Sequence changes in a minibinder against acyl carrier protein

The target was acyl carrier protein from Pseudomonadota. Its site was a largely helical surface, with a hydrophobic patch bordered by acidic side chains.

Target sequence: MNRVERERIVAFLRERILQRTGLPEARLDNDTPLTDLGIKSVDVVLISGEIEDHFDLEVDPVMMFEYRTVDAVADRLLVLLERA

Starting binder, 93 residues: MEELREEAIELIEEVIELLIELKENPDSVSPDELERKYERGKGMYKKLKKVNKEGDDPDEELMKAIELLMRVIAKAKRRLERAKDRKDDRDDD

Folding the sequences together gives this model.
């Protein structure tokens, strides 16, 4: 059950990142640091706002810099959703 | 507009760095530092809003990012002030 929810979170994050970076889907690895993908600080702030709206969570933009990868961010969001 | 955009991006990066430092070393960041960043954000938001209304290459996403960070700063400042108040109460028993 958490595996399906995690896959949905990962897909959401990938969509937001691909839209803002213009990268081909094949180049976005879930374990590559977001800074290596060319994501900008403005994009991180905006994506964190989209995460808040989509999941109805309070999300600090710092989270994406702390966890650094799609996989790590997704794992953190699963934890936050379980606490909600 | 390009100079204003660059200033706004610099502010965003400074705020993020300050928020990371706050999370890692809460004693190293004061409410006054957060207030100064908040006031810079407020001024930047007003400048961006004016330029966007004049239609000179509007950047709605940059303005939104500043607005989001101002909300985060205000929340962080309130949390930091509450933490300092609780410490003072325990010390003055």
């Amino acid at each position: 059950m958490n595996r399906v929810e995690r896959e949905r979170i990962v897909a959401f994050l990938r969509e937001r990142i691909l839209q803002r970076t213009g990268l081909p889907e094949a180049r976005l690895d879930n374990d590559t640091p977001l800074t290596d993908l060319g994501i900008k600080s403005v994009d991180v702030v905006l994506i964190s706002g989209e995460i808040e709206d989509h999941f109805d969570l309070e999300v600090d933009p710092v989270m994406m810099f702390e966890y650094r990868t799609v996989d790590a961010v997704a794992d953190r969001l699963l934890v936050l959703l379980e606490r909600a | 507009m390009e100079e204003l955009r660059e200033e706004a991006i610099e502010l965003i990066e400074e705020v993020i760095e300050l928020l990371i430092e706050l999370k890692e070393n809460p004693d190293s960041v004061s409410p006054d530092e957060l207030e100064r960043k908040y006031e810079r954000g407020k001024g930047m938001y007003k400048k961006l809003k004016k330029v966007n209304k004049e239609g000179d290459d509007p950047d709605e996403e940059l303005m939104k990012a500043i607005e989001l960070l101002m909300r985060v700063i205000a929340k962080a400042k309130r949390r930091l002030e509450r933490a300092k108040d609780r410490k003072d109460d325990r010390d003055d028993d």

Target Val42, Val45, Leu46, Pro61, Val62 and Phe65 formed the patch, with Ser41 and Arg20 nearby, while Glu52, Glu58, Asp60 and Glu66 lined the acidic border. The binder met this surface with helices 1 and 3. All structures and outcomes were computed rather than measured, with the effect of each change inferred from the predicted interface. Each trial made substitutions in the working design, meaning the best binder up to that point.

Trial 1. Isoleucine 12 was changed to glutamate, isoleucine 16 to aspartate and lysine 64 to arginine. The original residues lay against target Ser41, Phe65 and Leu46, respectively. Applied to the starting design, the substitutions were predicted to disfavor binding strongly and were dropped. No reliable bound arrangement emerged. Placing carboxylates on a nonpolar binding face was a likely cause, although no substitution was tested alone.

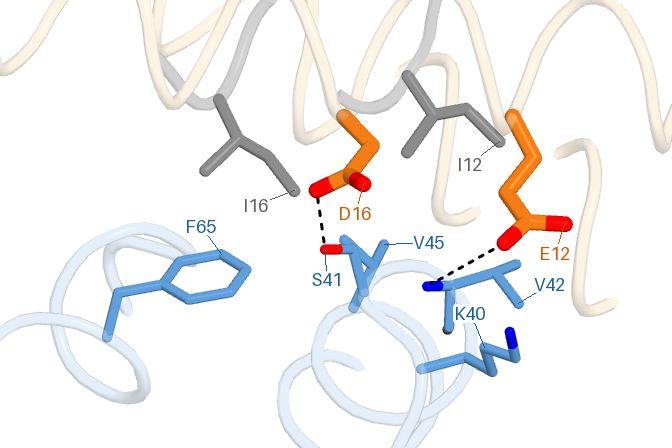
Isoleucine 12 to glutamate and isoleucine 16 to aspartate near target Ser41, Val45 and Phe65, with old side chains gray, new ones orange and target residues blue. Throughout, dashed lines are the polar contacts of just the one model drawn; some don't hold up in repeat predictions, and the text doesn't count them.

Trial 2. Isoleucine 16, which rested on target Phe65 from helix 1, was changed to leucine. This variant was predicted to bind more tightly and became the working design. Leu16 kept the contact with Phe65 and also reached target Ser41 and Val45. Moving the side-chain branch farther from the backbone probably let the same nonpolar volume fit the patch better.

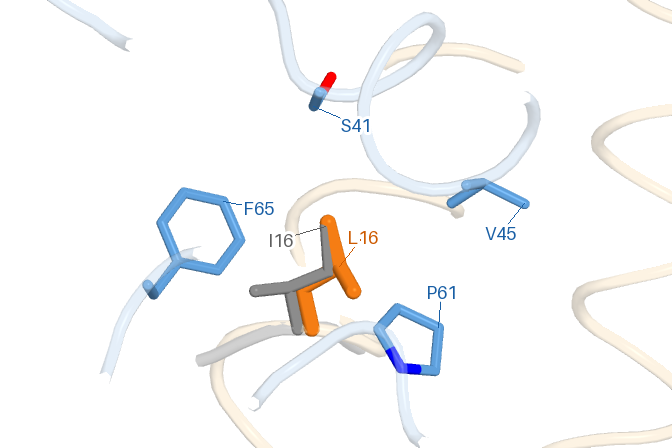
Isoleucine 16 to leucine, with target Ser41, Val45, Pro61 and Phe65.

Trial 3. In helix 3, lysine 75 was changed to arginine, alanine 76 to asparagine and arginine 79 to lysine. Lys75 had formed salt bridges with target Glu52 and Glu58, while the others had no persistent contact. Under these substitutions, interaction with the target was predicted to be favored, and all were carried forward. Arg75 kept those bridges, added one to target Asp60 and hydrogen-bonded to the backbone of target Val59. Asn76 hydrogen-bonded to target Asp60, and Lys79 paired with target Glu58. In helix 1, Glu13 gained contact with target Ser41, and Leu16 with target Pro61. The richer polar network, including arginine's broad guanidinium group, plausibly suited the acidic border, but the credit could not be divided.

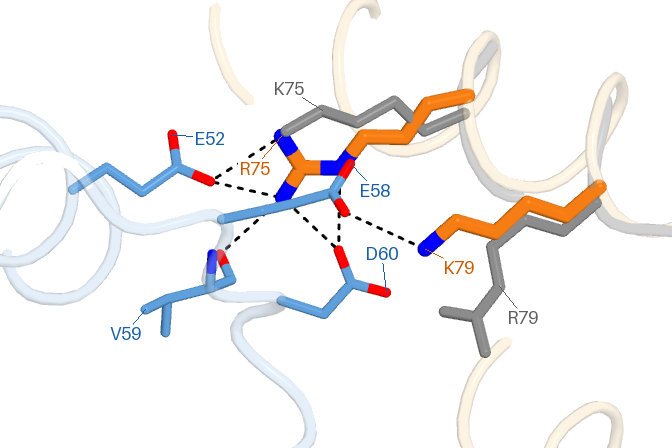
Lysine 75 to arginine and arginine 79 to lysine, with target Glu52, Glu58, Val59 and Asp60.

Trial 4. Isoleucine 9 was changed to serine, glutamate 61 to leucine and leucine 69 to methionine. Glu61 had paired with target Arg20 and lain against Leu46. Ile9 had only grazed target Ser41 and Val42, and Leu69 target Val45. The variant was a worse predicted binder than the working design and was set aside. Leu61 still met target Leu46 but could not form the salt bridge, and Ser9 and Met69 remained marginal. Binder Leu16 and Ala65 also lost contact with target Val45. Both the missing charge pair and the looser packing may have contributed.

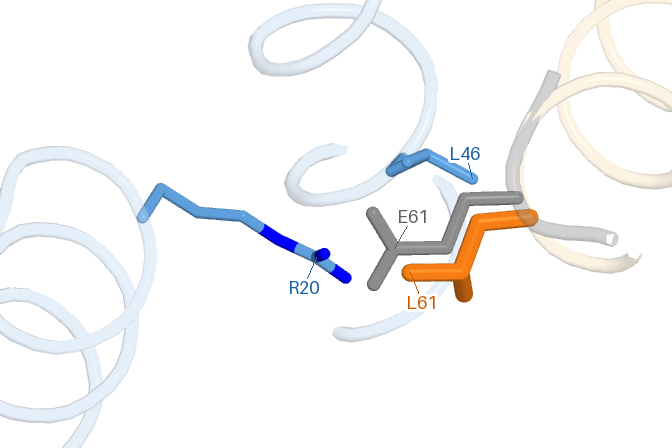
Glutamate 61 to leucine, with target Arg20 and Leu46.

Trial 5. Isoleucine 12 was changed to threonine, leucine 16 to alanine and valine 72 to alanine. Ile12 had touched target Ser41 and Val72 target Pro61, while Leu16 had spanned target Ser41, Val45, Pro61 and Phe65. Applied to the working design, the set was predicted to disfavor binding and was not kept. Thr12 touched target Ser41 and Phe65, and Ala72 still met target Pro61, but Ala16 reached only target Phe65. Binder Arg75 also lost its bridge to target Asp60. The smaller side chains probably left the patch less well covered.

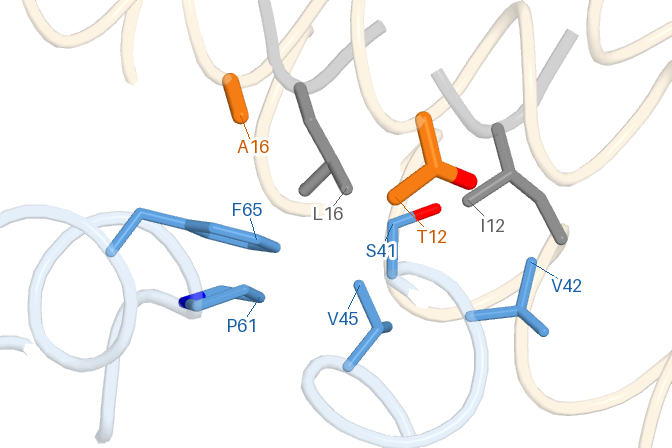
Leucine 16 to alanine and isoleucine 12 to threonine, with target Ser41, Val45, Pro61 and Phe65.

Trial 6. Glutamate 13 was changed to arginine, lysine 23 to isoleucine and asparagine 76 to aspartate. Glu13 had touched target Ser41, Lys23 had paired with target Glu66, and Asn76 had hydrogen-bonded to target Asp60. This variant was predicted to bind less tightly than the working design and was discarded. Arg13 only brushed target Ser41, Ile23 met target Val62 in place of the salt bridge, and Asp76 sat close to target Asp60. Charge repulsion and the lost polar pairings were likely contributors.

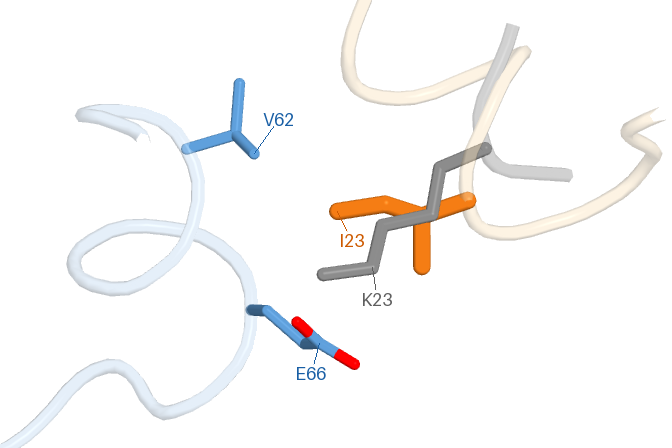
Lysine 23 to isoleucine, with target Val62 and Glu66.

Trial 7. Isoleucine 20 was changed to methionine, aspartate 59 to glutamate and leucine 68 to isoleucine. Ile20 had touched target Val62 and Phe65, and Leu68 target Val45, Leu46 and Gly49. Asp59, in a binder loop, had no lasting contact. With these substitutions, the modelled interaction was favored, and the variant became the working design. Ile68 kept the same partners, Met20 touched only target Val62, and Glu59 remained free. Binder Leu62 and Leu69 gained contact with target Val42 and Val45, respectively, while binder Leu19 left target Val62. Subtle repacking may have helped, but the contacts offered no clear explanation.

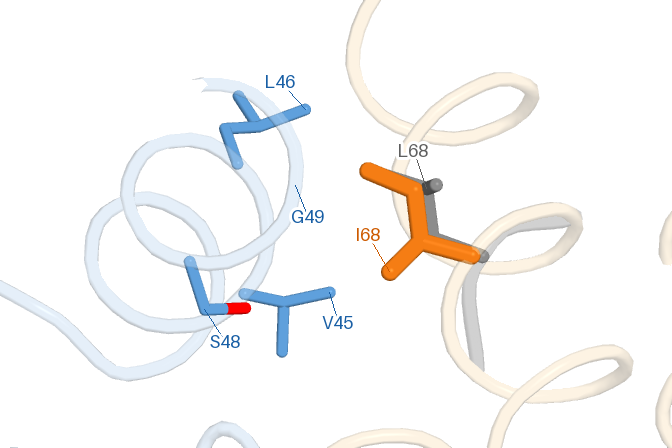
Leucine 68 to isoleucine, with target Val45, Leu46, Ser48 and Gly49.

Trial 8. Lysine 23 was changed to arginine, aspartate 32 to glycine and aspartate 92 to asparagine. Only Lys23 had engaged the target, at Glu66. The variant was about as good a predicted binder as the working design, which was retained. Arg23 preserved the salt bridge and also touched target Val62, while Gly32 and Asn92 stayed off the interface. Either positive side chain appeared to serve.

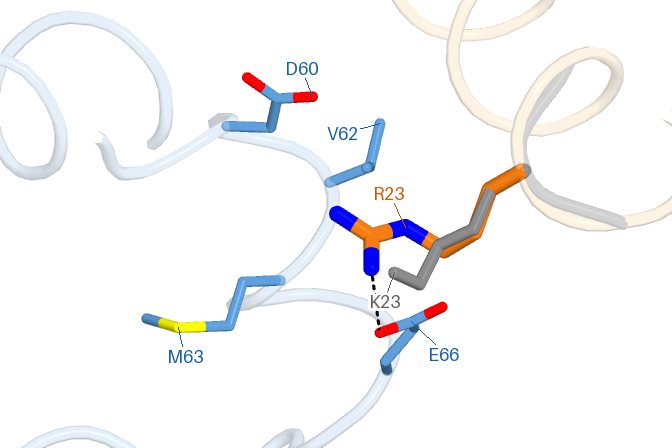
Lysine 23 to arginine, with target Asp60, Val62, Met63 and Glu66.

Trial 9. Lysine 23 was changed to histidine, isoleucine 68 to aspartate and arginine 75 to asparagine. Lys23 had paired with target Glu66, Ile68 had covered target Val45, Leu46 and Gly49, and Arg75 had bridged target Glu52, Glu58 and Asp60. Applied together, the substitutions were predicted to disfavor binding and were dropped. His23 hydrogen-bonded to target Glu66, but Asp68 scarcely reached the patch and Asn75 only grazed target Glu58. Weakening both the nonpolar center and the charged network probably accounted for the decline.

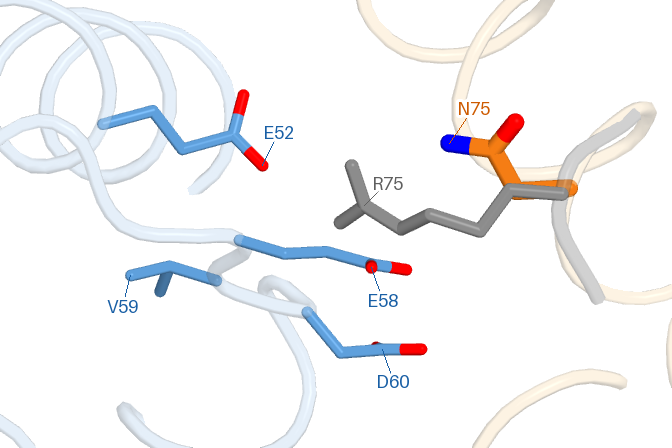
Arginine 75 to asparagine, with target Glu52, Glu58, Val59 and Asp60.

Trial 10. Glutamate 2 was changed to glutamine, glutamate 35 to aspartate and glutamate 60 to arginine, one in each helix. None had touched the target consistently. This variant was predicted to bind about as tightly as the working design and was not adopted. The new residues also stayed clear, suggesting that charge at these positions mattered little.

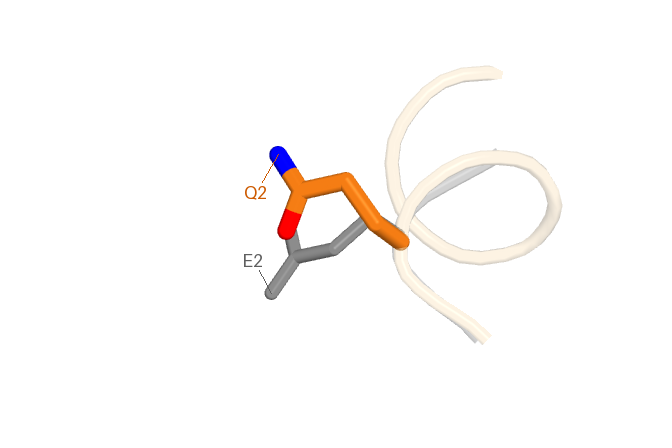
Glutamate 2 to glutamine, with no target residue near enough to draw.

Trial 11. Alanine 65, which sat against target Val45 and Leu46 from helix 3, was changed to aspartate. Under this substitution, interaction was predicted to be strongly disfavored, and alanine was retained. Asp65 formed a salt bridge with target Arg20 and still touched Leu46, but lost Val45. The binder shifted, and its Leu16 parted from target Pro61 and Phe65. A larger, charged group apparently could not fit this close nonpolar contact, even with a new salt bridge in return.

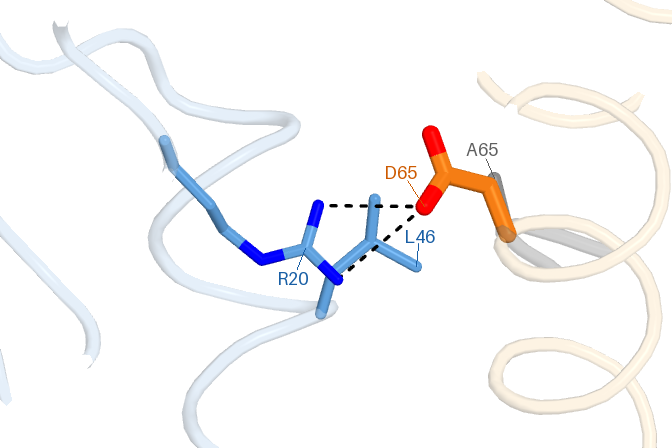
Alanine 65 to aspartate, with target Arg20 and Leu46 and the previous binder overlaid on the new pose.

Trial 12. Leucine 16 was changed to tryptophan, alanine 65 to threonine and isoleucine 68 to alanine. All had touched target Val45 and the surrounding patch. The variant was a far worse predicted binder than the working design and was discarded. Trp16 gained target Val44 and Val62 but lost Val45, Thr65 kept alanine's partners, and Ala68 made only glancing contact. New salt bridges from binder Lys64 and Arg71 to target Glu50 and Asp53 did not compensate. Added bulk at positions 16 and 65 and a gap at 68 may together have spoiled the fit.

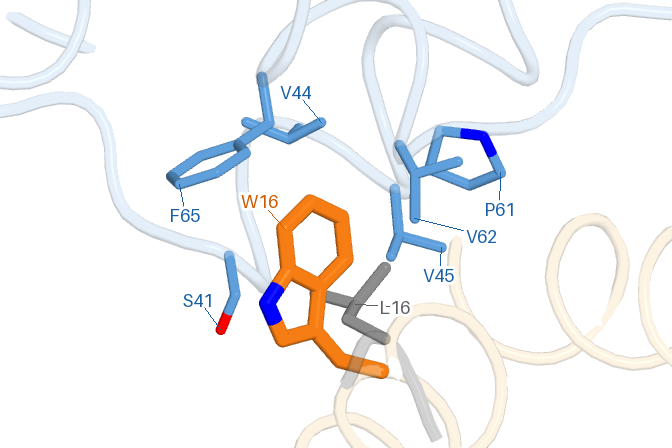
Leucine 16 to tryptophan, with target Ser41, Val44, Val45, Pro61, Val62 and Phe65.

Trial 13. Lysine 23, the partner of target Glu66, was changed to arginine on its own. Applied to the working design, the substitution was predicted to be roughly neutral for binding and was not kept. Arg23 maintained the salt bridge, suggesting that the shared charge mattered more than the difference in shape.

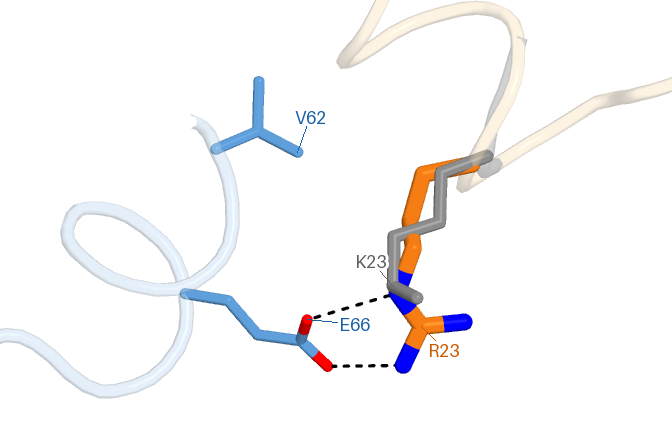
Lysine 23 to arginine, with target Val62 and Glu66.

Trial 14. Leucine 4, in helix 1 and outside the interface, was changed to isoleucine. This variant was expected to bind about as tightly as the working design, which stood. Ile4 likewise made no regular contact. Binder Glu13 lost its contact with target Ser41, apparently at little cost.

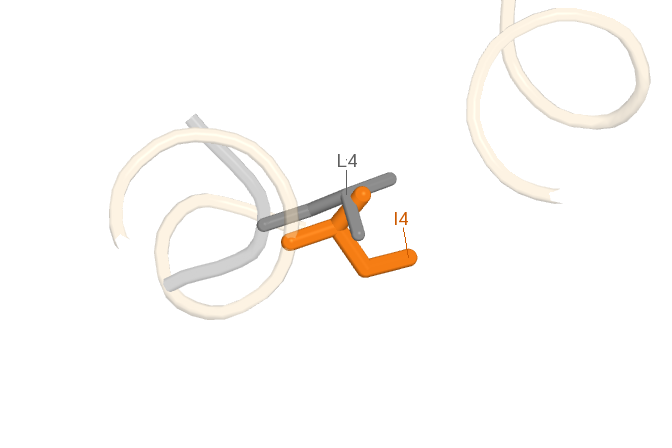
Leucine 4 to isoleucine, with no target residue close enough to show.

Trial 15. Arginine 71 was changed to lysine, aspartate 85 to alanine and aspartate 89 to glycine. Arg71 had formed a salt bridge with target Glu52, while the aspartates had no stable partners on the target. Under these substitutions, the computed interaction was essentially unaffected, and none was kept. No new residue held a target contact, and binder Leu62 left target Val42. The lost bridge seemed dispensable, perhaps because binder Arg75 also paired with target Glu52.

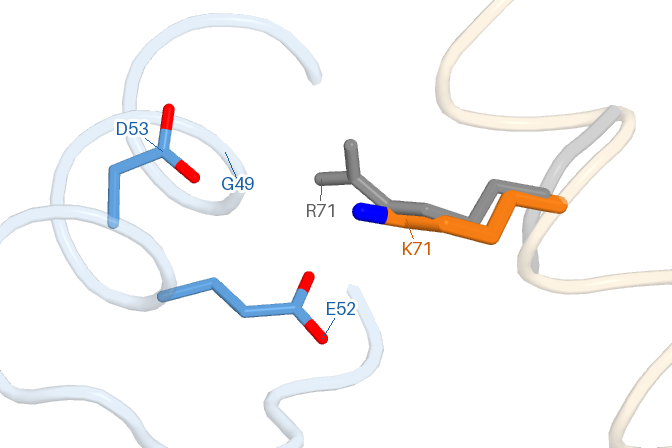
Arginine 71 to lysine, with target Gly49, Glu52 and Asp53.

Trial 16. Isoleucine 9, which only skimmed target Val42 from helix 1, was changed to valine. The variant was about as good a predicted binder as the working design and was not adopted. Val9 made the same faint contact, so the removed carbon had probably contributed little.

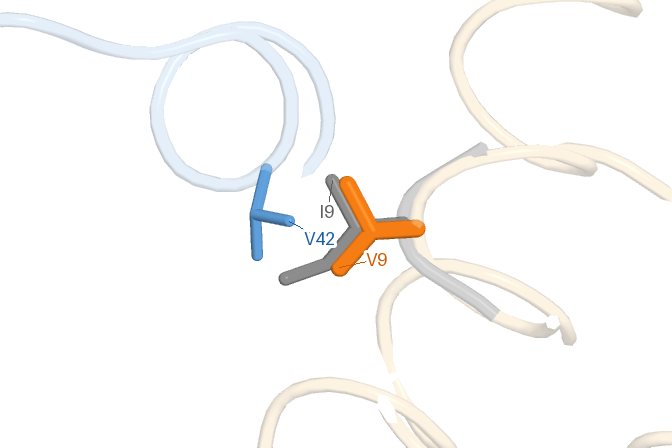
Isoleucine 9 to valine, with target Val42.

Trial 17. Aspartate 89, in the binder's C-terminal tail and clear of the target, was changed to glycine. Applied alone, the substitution was predicted to be about neutral for binding and was not carried forward. Gly89 also stayed outside the interface, which likely explained the result.

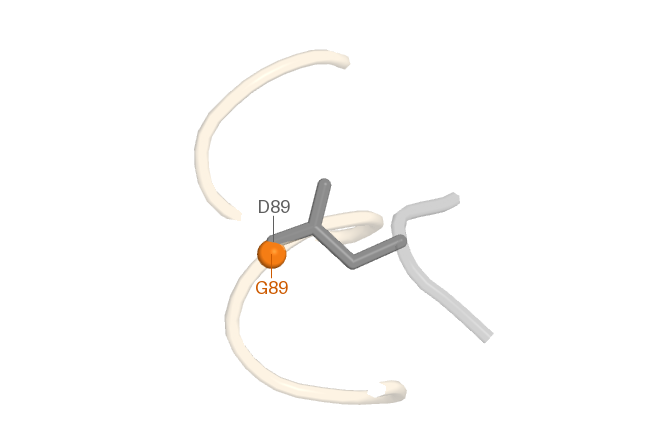
Aspartate 89 to glycine, with no target residue within drawing range.

The best design overall came from trial 7 and was predicted to bind far better than the starting binder. It carried Leu16 from trial 2, Arg75, Asn76 and Lys79 from trial 3, and Met20, Glu59 and Ile68 from trial 7.

Final binder: MEELREEAIELIEEVLELLMELKENPDSVSPDELERKYERGKGMYKKLKKVNKEGDDPEEELMKAIEILMRVIARNKRKLERAKDRKDDRDDD

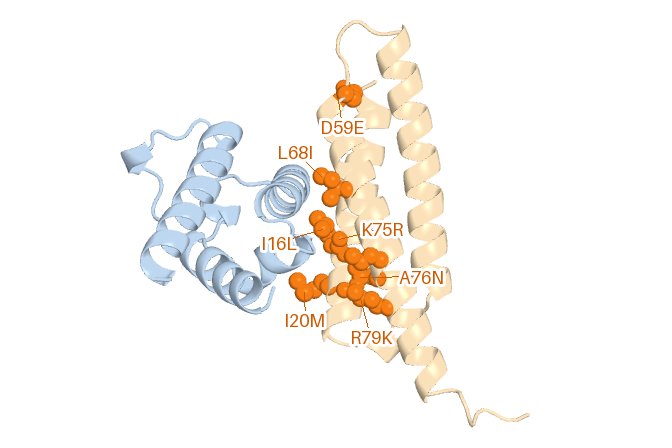
The final complex, with the target pale blue, the binder pale orange and side chains that differ from the start as orange spheres.

The predictions favored a closely fitted nonpolar center over target Val45, Leu46, Pro61 and Phe65. The clearest evidence came from single substitutions, in which leucine was preferred to isoleucine at binder position 16 and alanine was much preferred to aspartate at 65. Binder Ile68, Val72 and Met20 completed that face. Around it, the predictions favored polar partners for the target's charges, on evidence from combined substitutions. These were binder Arg75, Asn76 and Lys79 facing target Glu52, Glu58 and Asp60, lysine or arginine at 23 facing target Glu66, and binder Glu61 facing target Arg20.

The predictions disfavored variants that put acidic residues on the nonpolar face, made large size changes at positions 16 and 68, removed the salt bridges at 23, 61 or 75, or placed a negative charge beside target Asp60. Substitutions away from the interface made little predicted difference.